# Nanobody design against an acyl-CoA N-acyltransferase

The target is an acyl-CoA N-acyltransferase, or possibly one domain of it, from the Hyaloscypha hepaticicola/Rhizoscyphus ericae species complex.

Target sequence: MTFSLSLATEANIPGLIAVWNSAFWQPAVQAVFPDTPTGREWRRKSFERSMKTPSQHCTHMIVTEDSAEGKEKIVAFGRWFRYGEGEFEMDWSTRWEPELPEDMKVEIVGDVFFDPMARQRSAVMGQRPHYFLEVLATDTEYQKKGLGSRLLAWICEKADSEGLELYLDAGKGAQSLYEKFGFMEQADKKDPKAVAPMLRLAKKKEE

Starting nanobody, numbered sequentially along the chain: QVQLQESGGGLVQAGGSLRLSCAASGNKNSLYRLGWYRQAPGKEREFVAAISRGGFTKYADSVKGRFTISRDNAKNTVYLQMNSLKPEDTAVYYCASVKGRYWGQGTQVTVSS

A model of the two together, with the target as the first chain:
Amino acid sequence: MTFSLSLATEANIPGLIAVWNSAFWQPAVQAVFPDTPTGREWRRKSFERSMKTPSQHCTHMIVTEDSAEGKEKIVAFGRWFRYGEGEFEMDWSTRWEPELPEDMKVEIVGDVFFDPMARQRSAVMGQRPHYFLEVLATDTEYQKKGLGSRLLAWICEKADSEGLELYLDAGKGAQSLYEKFGFMEQADKKDPKAVAPMLRLAKKKEE
Amino acid sequence: QVQLQESGGGLVQAGGSLRLSCAASGNKNSLYRLGWYRQAPGKEREFVAAISRGGFTKYADSVKGRFTISRDNAKNTVYLQMNSLKPEDTAVYYCASVKGRYWGQGTQVTVSS
Repeated sequence: MTFSLSLATEANIPGLIAVWNSAFWQPAVQAVFPDTPTGREWRRKSFERSMKTPSQHCTHMIVTEDSAEGKEKIVAFGRWFRYGEGEFEMDWSTRWEPELPEDMKVEIVGDVFFDPMARQRSAVMGQRPHYFLEVLATDTEYQKKGLGSRLLAWICEKADSEGLELYLDAGKGAQSLYEKFGFMEQADKKDPKAVAPMLRLAKKKEE
Repeated sequence: QVQLQESGGGLVQAGGSLRLSCAASGNKNSLYRLGWYRQAPGKEREFVAAISRGGFTKYADSVKGRFTISRDNAKNTVYLQMNSLKPEDTAVYYCASVKGRYWGQGTQVTVSS
């Protein structure tokens, strides 16, 4: 089995959606991001918009595997944003398609899911420069093969080369993975309605 | 279907204040992000301020520090508090929904020198 990391293109969006649907199968996540034609189209538009908007500084990094038929299969991806000082915007619709379809309720998408995480990120980061690691997803049949770790290692190395902190909101069961990469829970800044805010400090260069 | 109704415009002296209101009704998804635009005579319509359902705001540079946008989600009403008004702020002010899909009729604001 050979796995390669590369930047996603628009042609890869169907593969991103497939990995998303596999990785985020839980009913609670499905209630926010339904696996319906309109829900999938909303995600497609959102990925496309970020890829076509260089000022977002959004990276989609994919992991691919060669198939028995010689075609590359996308089996994992990360979605990350780079923010300079003063560039952080709390509104989720700056990263995702603001026009929600009928089967995605704004009370659930905004009030329950995105907004609590934005409040805690604002409390942790203020306007400091950072990478925001919004999505890390691995196809369920390819989990426990270190693919998430490879994606994390890549973005951590990039952040270190730029002297930037990294921020993420960690779901249940994922904190131990992030701790191995130097992320620390920011429990005093946690919004009561959100998952755990985690911060990785910038590396100091010895001179 | 979305309806937007502005109110609170009028005539005010430079340095004065006005508070605009926008009563919104319709599909909550279409009311997620609401904002104010303005159009002076002979000029293109320009962005003034926006606010999301979560209370996150954005302002045009020309109004930062002078205007404050807020919203009451229970009443689906958005407010624009305009302080330190200048003659350059004279325009018709429009309430609009996300991506400008729905617009109100506009309310005139006139700032005299």

All structures and binding outcomes here are computed predictions, not measurements.

## CDR1 and CDR2 at the Asp91 loop

Ser52→Glu is predicted to bind much more weakly than the starting nanobody. This CDR2 serine only grazes the target's Asp91, and with glutamate there the complex cannot be modelled with confidence. A longer, negatively charged side chain beside an aspartate probably brings repulsion and crowding. Ser52 stays.

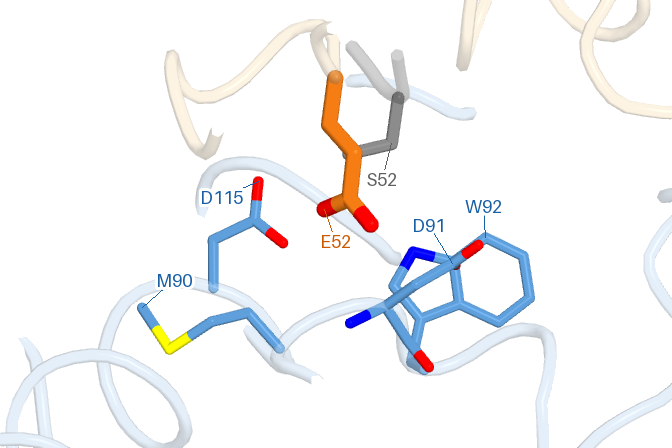
Ser52→Glu near the target's Met90, Asp91, Trp92 and Asp115, with the old side chain in gray, the new one in orange and target residues in blue. The close-ups each come from a single predicted structure, whose polar contacts are dashed; a bond that most other predictions lack is treated as absent in the text.

Lys28→Leu/Tyr32→Asn/Arg53→His is expected to enhance affinity, and this variant becomes the parent sequence. In CDR1, Tyr32 hydrogen-bonds to the target's Asp91 and Trp92 and lies against both, as well as Ser93 and Val106. The smaller Asn32 keeps those bonds, adds one to Ser93 and still touches Trp92 and Val106. Leu28 gives up the lysine's salt bridge to the target's Glu107.

In CDR2, His53 trades a salt bridge with the target's Asp111 for a hydrogen bond and rests against Val106 and Glu107. The binder's Asn29 also loses its contacts with the target's Leu100 and Pro101. The polar fit of Asn32 may outweigh these losses, but this variant alone cannot separate the swaps.

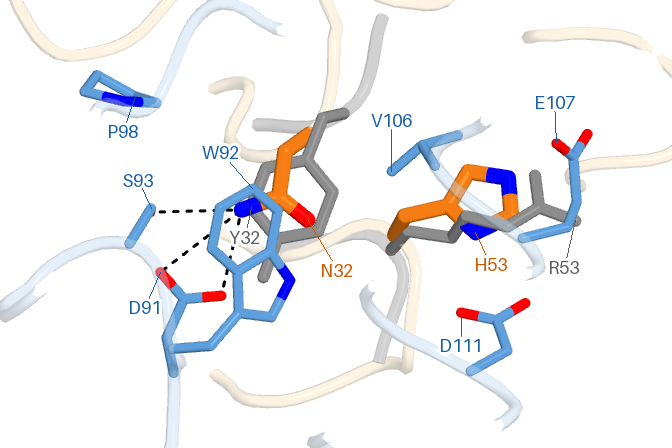
Tyr32→Asn and Arg53→His with the target's Asp91, Trp92, Ser93, Pro98, Val106, Glu107 and Asp111.

With Asn29→Val/Asn32→Leu/Ser52→Arg, predicted binding is sharply reduced, and the swaps are dropped. In the parent, Asn29 hydrogen-bonds to the backbone of the target's Met104, Asn32 bonds to Asp91, Trp92 and Ser93, and Ser52 sits against Asp91. The variant has no reliable placement. Valine and leucine side chains cannot form hydrogen bonds, and arginine may be too long for position 52, so any of the swaps could contribute.

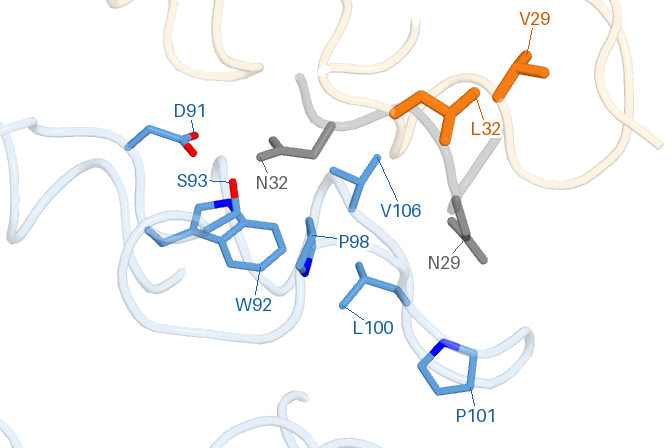
Asn32→Leu and Asn29→Val laid onto the parent's pose, with the target's Asp91, Trp92, Ser93, Pro98, Leu100, Pro101 and Val106.

Asn32→Tyr on its own is expected to reduce affinity greatly. The ring lies against the target's Asp91, Trp92 and Val106, and the tyrosine hydrogen-bonds to Trp92 and Asp115, but the asparagine's bonds to Asp91 and Ser93 are gone. The binder's Ser52 also leaves Asp91. A new salt bridge from its Arg33 to Asp91 and a regained bond from its Asn29 to the target's Pro101 backbone do not compensate. Asn32 is kept, and now looks like the main source of the earlier gain.

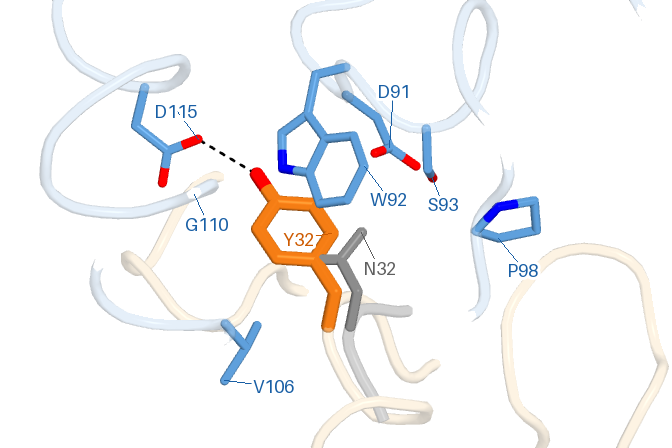
Asn32→Tyr with the target's Asp91, Trp92, Ser93, Pro98, Val106, Gly110 and Asp115.

## The edges of the interface and the Asp111–Arg119 stretch

The variant Asn32→Arg/Phe56→Met/Arg101→Tyr is predicted to bind far more weakly and is set aside. Besides the hydrogen-bonding Asn32, it replaces Phe56 in CDR2, which covers the target's Met90, Asp115, Ala118 and Arg119, and Arg101 in CDR3, which pairs with the target's Glu99. No trustworthy complex emerges. Arginine may be too large for position 32, methionine lacks the ring's flat surface, and tyrosine cannot form the salt bridge, but their shares are unknown.

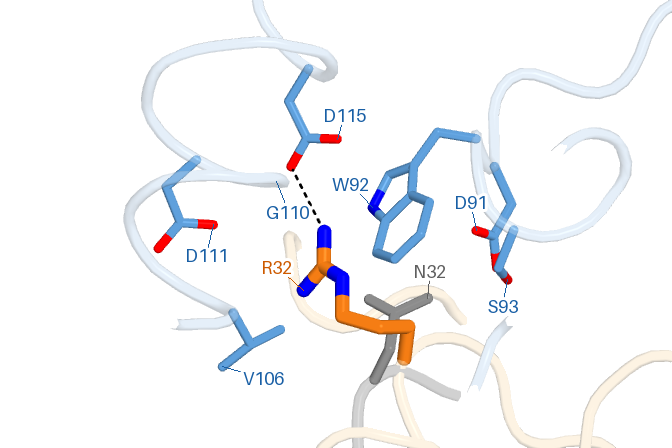
Asn32→Arg with the target's Asp91, Trp92, Ser93, Val106, Gly110, Asp111 and Asp115.

For Asn29→Tyr/His53→Arg/Phe56→Tyr, predicted binding falls steeply, and the parent sequence stands. The original residues meet the target's Met104 backbone, its Val106, Glu107 and Asp111, and its Met90–Ala118 patch, respectively. Their replacements cannot be placed with confidence. A ring at 29 may be unable to approach the backbone as an amide does, and the added hydroxyl at 56 may not fit, though neither is tested alone.

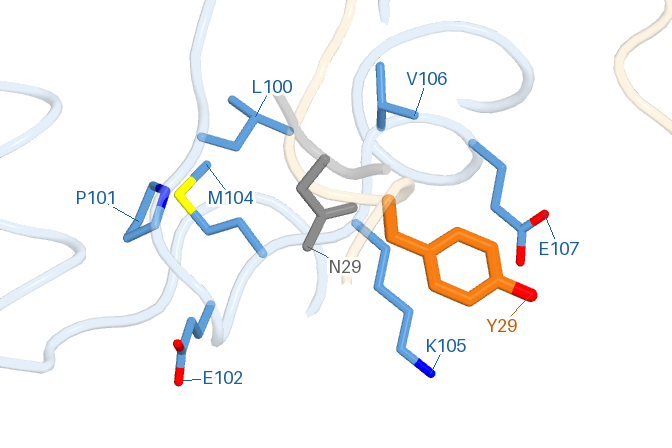
Asn29→Tyr with the target's Leu100, Pro101, Glu102, Met104, Lys105, Val106 and Glu107.

Gly54→Glu is expected to reduce affinity severely. This CDR2 glycine brushes the target's Asp111 and Asp115, and the glutamate variant finds no dependable binding position. The swap probably pushes bulk and negative charge toward two acidic side chains, and it may also strain a turn that suits glycine. Gly54 is retained.

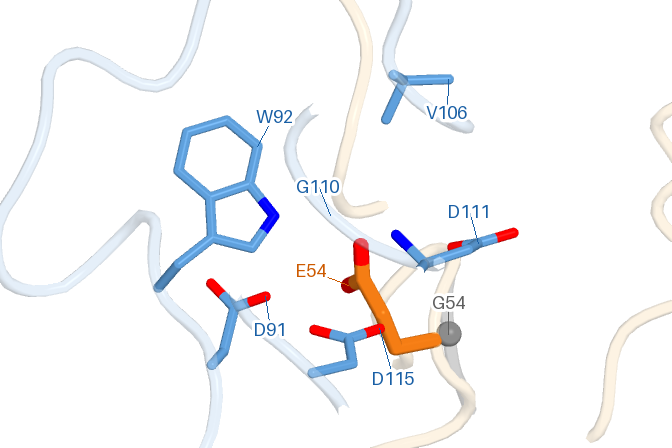
Gly54→Glu laid onto the parent's pose, with the target's Asp91, Trp92, Val106, Gly110, Asp111 and Asp115.

Arg33→Ser/Gly54→Ile/Phe56→Val is predicted to bind much more weakly, so none of these swaps carries forward. The parent's Arg33, in CDR1, forms a salt bridge with the target's Glu89 and leans on Asp91. The variant removes that charge, adds a branched side chain near the target's Asp111 and Asp115, and shrinks the residue covering Met90 and Ala118. Its pose is too uncertain to show which matters most.

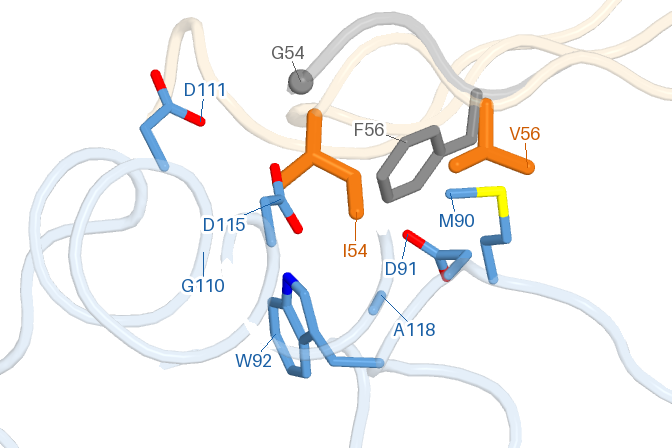
Phe56→Val and Gly54→Ile laid onto the parent's pose, with the target's Met90, Asp91, Trp92, Gly110, Asp111, Asp115 and Ala118.

## Positions 52 and 53 and the acidic surface

Combining Leu28→Lys/Arg33→Leu/Ser52→Arg leaves predicted binding greatly reduced, and the variant is discarded. Leu28 has no lasting target contact to lose, whereas Leu33 cannot replace the salt bridge to the target's Glu89. Arginine at 52 complements the target's Asp91 in charge but may need more room than the serine leaves. These are inferences from the parent, since the variant yields no credible complex.

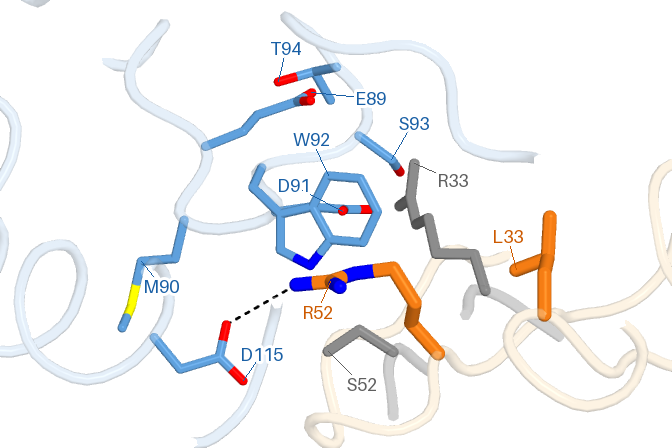
Ser52→Arg and Arg33→Leu with the target's Glu89, Met90, Asp91, Trp92, Ser93, Thr94 and Asp115.

With Ser52→Thr, predicted binding is essentially unchanged. Threonine rests against the target's Asp91 as serine does, suggesting room for an extra methyl group on a small, neutral side chain. The binder's Asn29 regains the target's Leu100 and Pro101, and its Arg33 forms a salt bridge with Asp91, without a clear benefit. The parent sequence keeps serine.

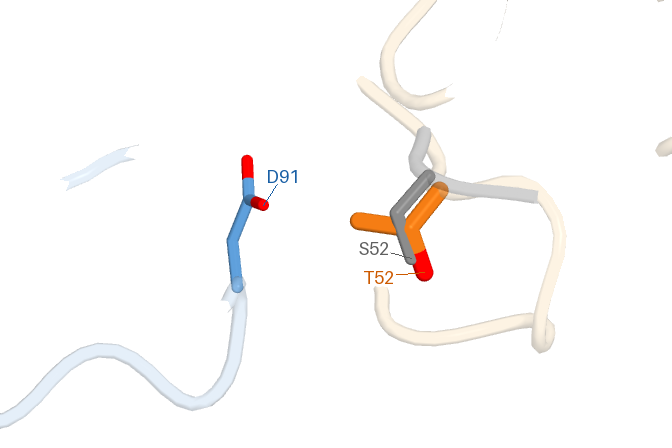
Ser52→Thr beside the target's Asp91.

Ser52→Glu, this time in the parent carrying Asn32, is expected to reduce affinity heavily and is not adopted. The serine's contact with the target's Asp91 gives way to a complex that cannot be reliably modelled. Seeing this in both backgrounds supports the idea that a long acidic side chain conflicts with the aspartate.

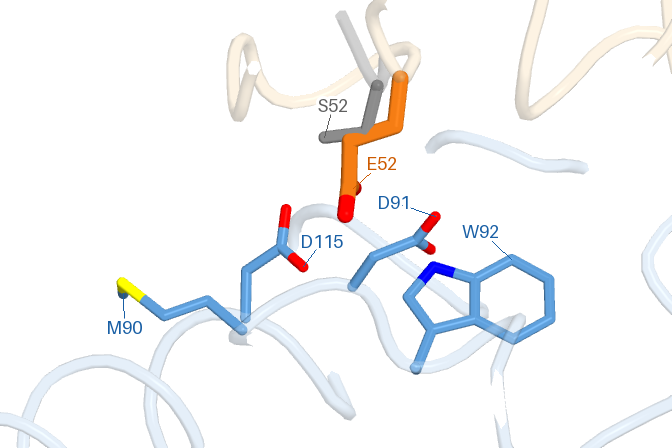
Ser52→Glu with the target's Met90, Asp91, Trp92 and Asp115.

His53→Arg is predicted to bind more tightly, and the variant becomes the new parent sequence. Arginine keeps the contact with the target's Val106, loses the one with Glu107, and turns the hydrogen bond to Asp111 into a salt bridge. Its long, positively charged side chain plausibly suits a site with a hydrophobic residue next to an acidic one.

Elsewhere, the binder's Asn29 recovers the target's Leu100 and Pro101, and Ser52 gains a hydrogen bond to Asp91, although Asn32 loses its bond to Trp92. The result suggests that histidine was a cost in the earlier triple swap, and that the two tyrosines were the problem in Asn29→Tyr/His53→Arg/Phe56→Tyr.

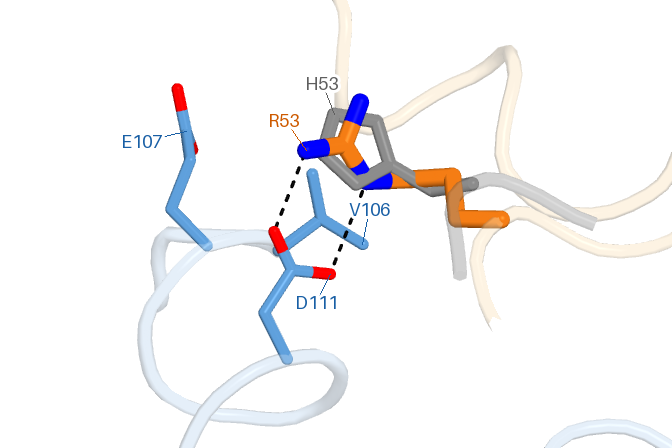
His53→Arg with the target's Val106, Glu107 and Asp111.

## Positions 32 and 33 and the Glu89–Ser93 segment

When Asn32→Tyr is made in the parent carrying Arg53, predicted binding is much reduced. Tyrosine hydrogen-bonds to the target's Asp91 and Trp92 and covers more surface, but lacks the asparagine's bond to Ser93. The binder's Ser52 loses Asp91 altogether, and its Arg33 switches from the target's Glu89 to Asp91. The ring seems to disturb its neighbors, and added contacts from the binder's Arg53 and Val98 do not make up for it. Asn32 stays.

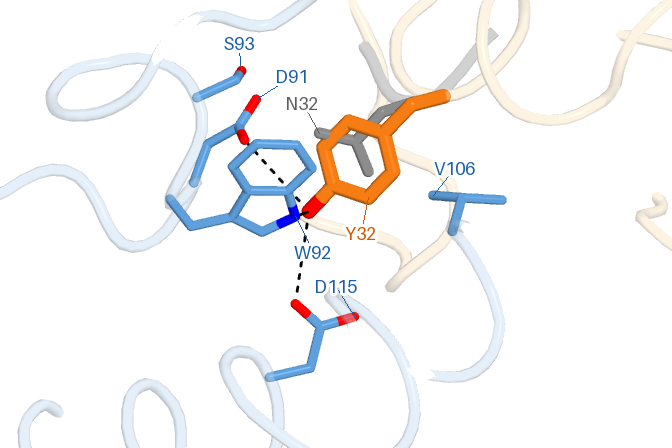
Asn32→Tyr with the target's Asp91, Trp92, Ser93, Val106 and Asp115.

Leu28→Lys/Asn32→Tyr/Lys58→Arg is expected to reduce affinity by a wide margin, and the parent is kept. Lys28 and the CDR2 residue Arg58 form salt bridges with the target's Glu107 and Glu89, respectively, where the old residues make only glancing contact. Tyr32, however, again lacks the bond to the target's Ser93, while Ser52 leaves Asp91 and Arg33 leaves Glu89. The extra charge pairs apparently cannot offset the cost already seen with tyrosine alone.

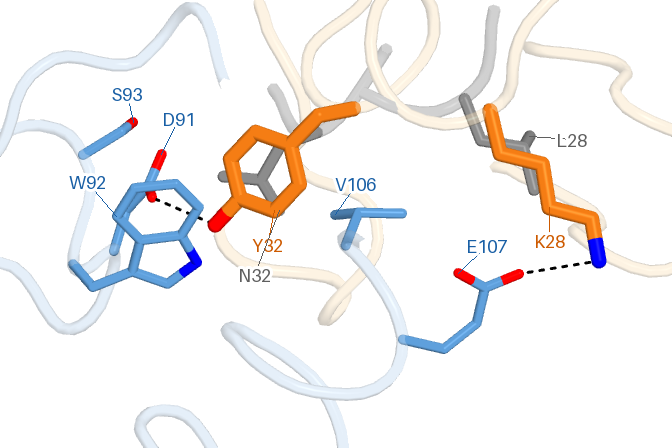
Asn32→Tyr and Leu28→Lys with the target's Asp91, Trp92, Ser93, Val106 and Glu107.

Asn29→Asp/Asn32→Ile/Tyr59→Phe is predicted to bind far more weakly and goes no further. The parent's Asn29 touches the target's Leu100 and hydrogen-bonds to the backbone of Pro101, Met104 and Val106. Aspartate has a similar shape but cannot donate hydrogen bonds to backbone carbonyls, and isoleucine cannot reproduce Asn32's bonds to the target's Asp91 and Ser93. Tyr59 in CDR2 makes no persistent target contact, so the CDR1 swaps are the likelier causes, though there is no dependable model to check.

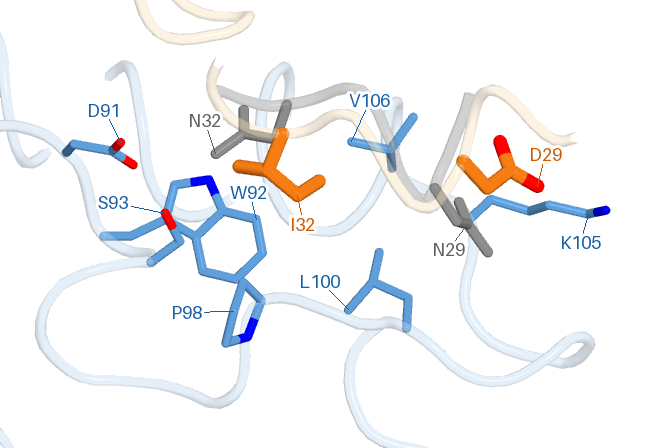
Asn32→Ile and Asn29→Asp with the target's Asp91, Trp92, Ser93, Pro98, Leu100, Lys105 and Val106.

The single swap Arg33→Gly brings a large drop in predicted binding. The salt bridge to the target's Glu89 disappears, and glycine offers nothing in its place. The binder's Asn29 and Asn32 slip off the target's Leu100 and Val106, respectively, and Ser52 loses its bond to Asp91. New links from Asn32 to the target's Trp92 and from Arg53 to Glu107 are not enough. Arg33 is retained, and may steady CDR1 as well as supply charge.

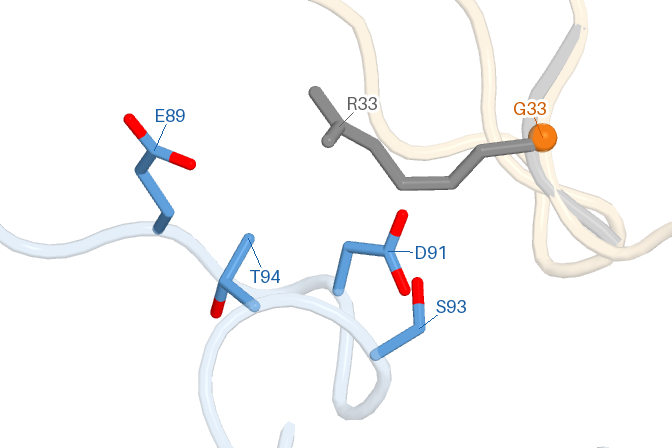
Arg33→Gly with the target's Glu89, Asp91, Ser93 and Thr94.

Arg33→Ser/Lys58→Arg/Arg101→His is expected to reduce affinity, though less drastically, and the parent sequence is unchanged. Ser33 hydrogen-bonds to the target's Asp91, while Arg58 takes over the salt bridge to Glu89. The binder's His101 lies against the target's Glu99 and makes a backbone hydrogen bond with it, where arginine hardly reaches. Ser52 loses its bond to Asp91, and Phe56 its contact there. The new interactions may partly replace Arg33, but no swap is isolated.

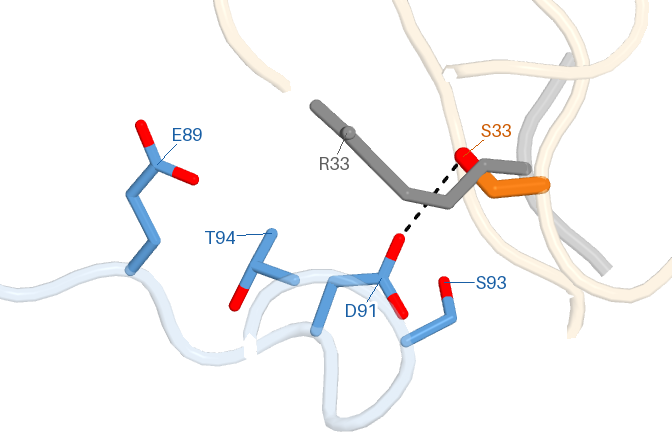
Arg33→Ser with the target's Glu89, Asp91, Ser93 and Thr94.

For Asn32→Tyr/Lys58→Arg/Arg101→His, predicted binding is strongly reduced, and the swaps are left out. His101 hydrogen-bonds to the target's Glu99, but Arg58 only skims Glu89 here, so its salt bridge seems to depend on context. With Tyr32, the bond to the target's Ser93 is again missing, Ser52 parts from Asp91, and Arg33 moves from Glu89 to Asp91. The match to the single swap points to tyrosine as the main cause.

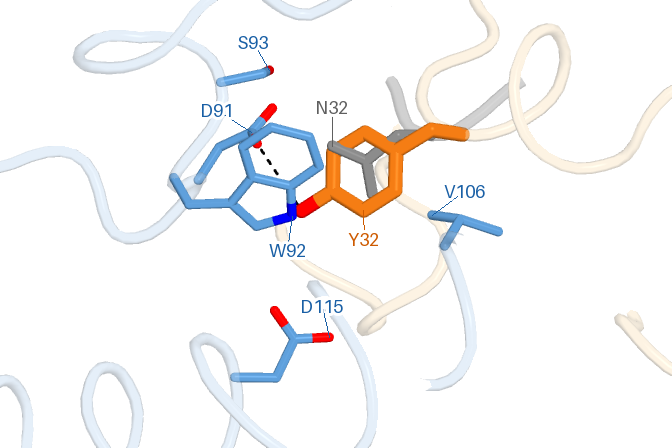
Asn32→Tyr with the target's Asp91, Trp92, Ser93, Val106 and Asp115.

## The complete interface

The best design is the parent sequence produced by His53→Arg. It differs from the start only by Lys28→Leu/Tyr32→Asn and is predicted to bind much more tightly, with moderate confidence in the modelled interface.

Final sequence: QVQLQESGGGLVQAGGSLRLSCAASGNLNSLNRLGWYRQAPGKEREFVAAISRGGFTKYADSVKGRFTISRDNAKNTVYLQMNSLKPEDTAVYYCASVKGRYWGQGTQVTVSS

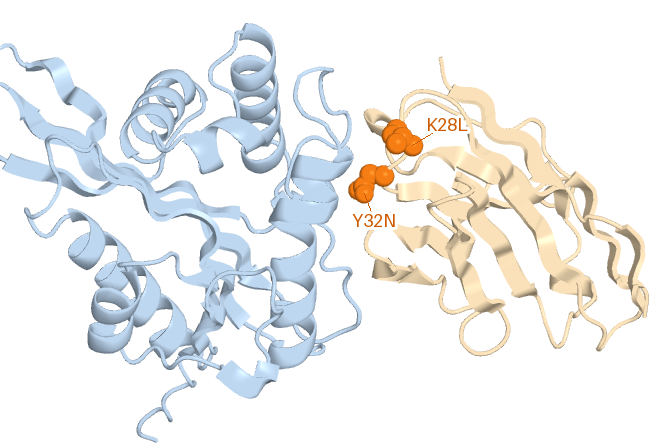
The whole final complex, with the target in pale blue, the binder in pale orange and the side chains that differ from the start as orange spheres.

The predictions favor a binder that meets this acidic surface through CDR1 and CDR2, with compact polar residues in the middle and arginines on either side. The clearest preferences are asparagine at 32, bonding to the target's Asp91 and Ser93, and arginines at 33 and 53, pairing with Glu89 and Asp111. Position 52 suits a small hydroxyl side chain, serine or threonine, beside Asp91. Position 54 is best left as glycine.

The binder's Asn29 holds the backbone of the target's Pro101, Met104 and Val106, its Ser30 bonds to Glu99, and its Phe56 covers Met90, Asp91, Ala118 and Arg119. These look worth keeping, although Asn29 and Phe56 are only swapped in combinations and Ser30 is never varied. Leu28 makes little contact and has no demonstrated benefit of its own.

The predictions disfavor glutamate at 52 or 54, tyrosine at 32 and removal of the side chain at 33. Other large or hydrophobic residues at 32, and arginine at 52, are also suspect, but only from combined swaps. Added contacts at 28, 58 or 101 never restore predicted binding once the arrangement around the target's Asp91 is disturbed.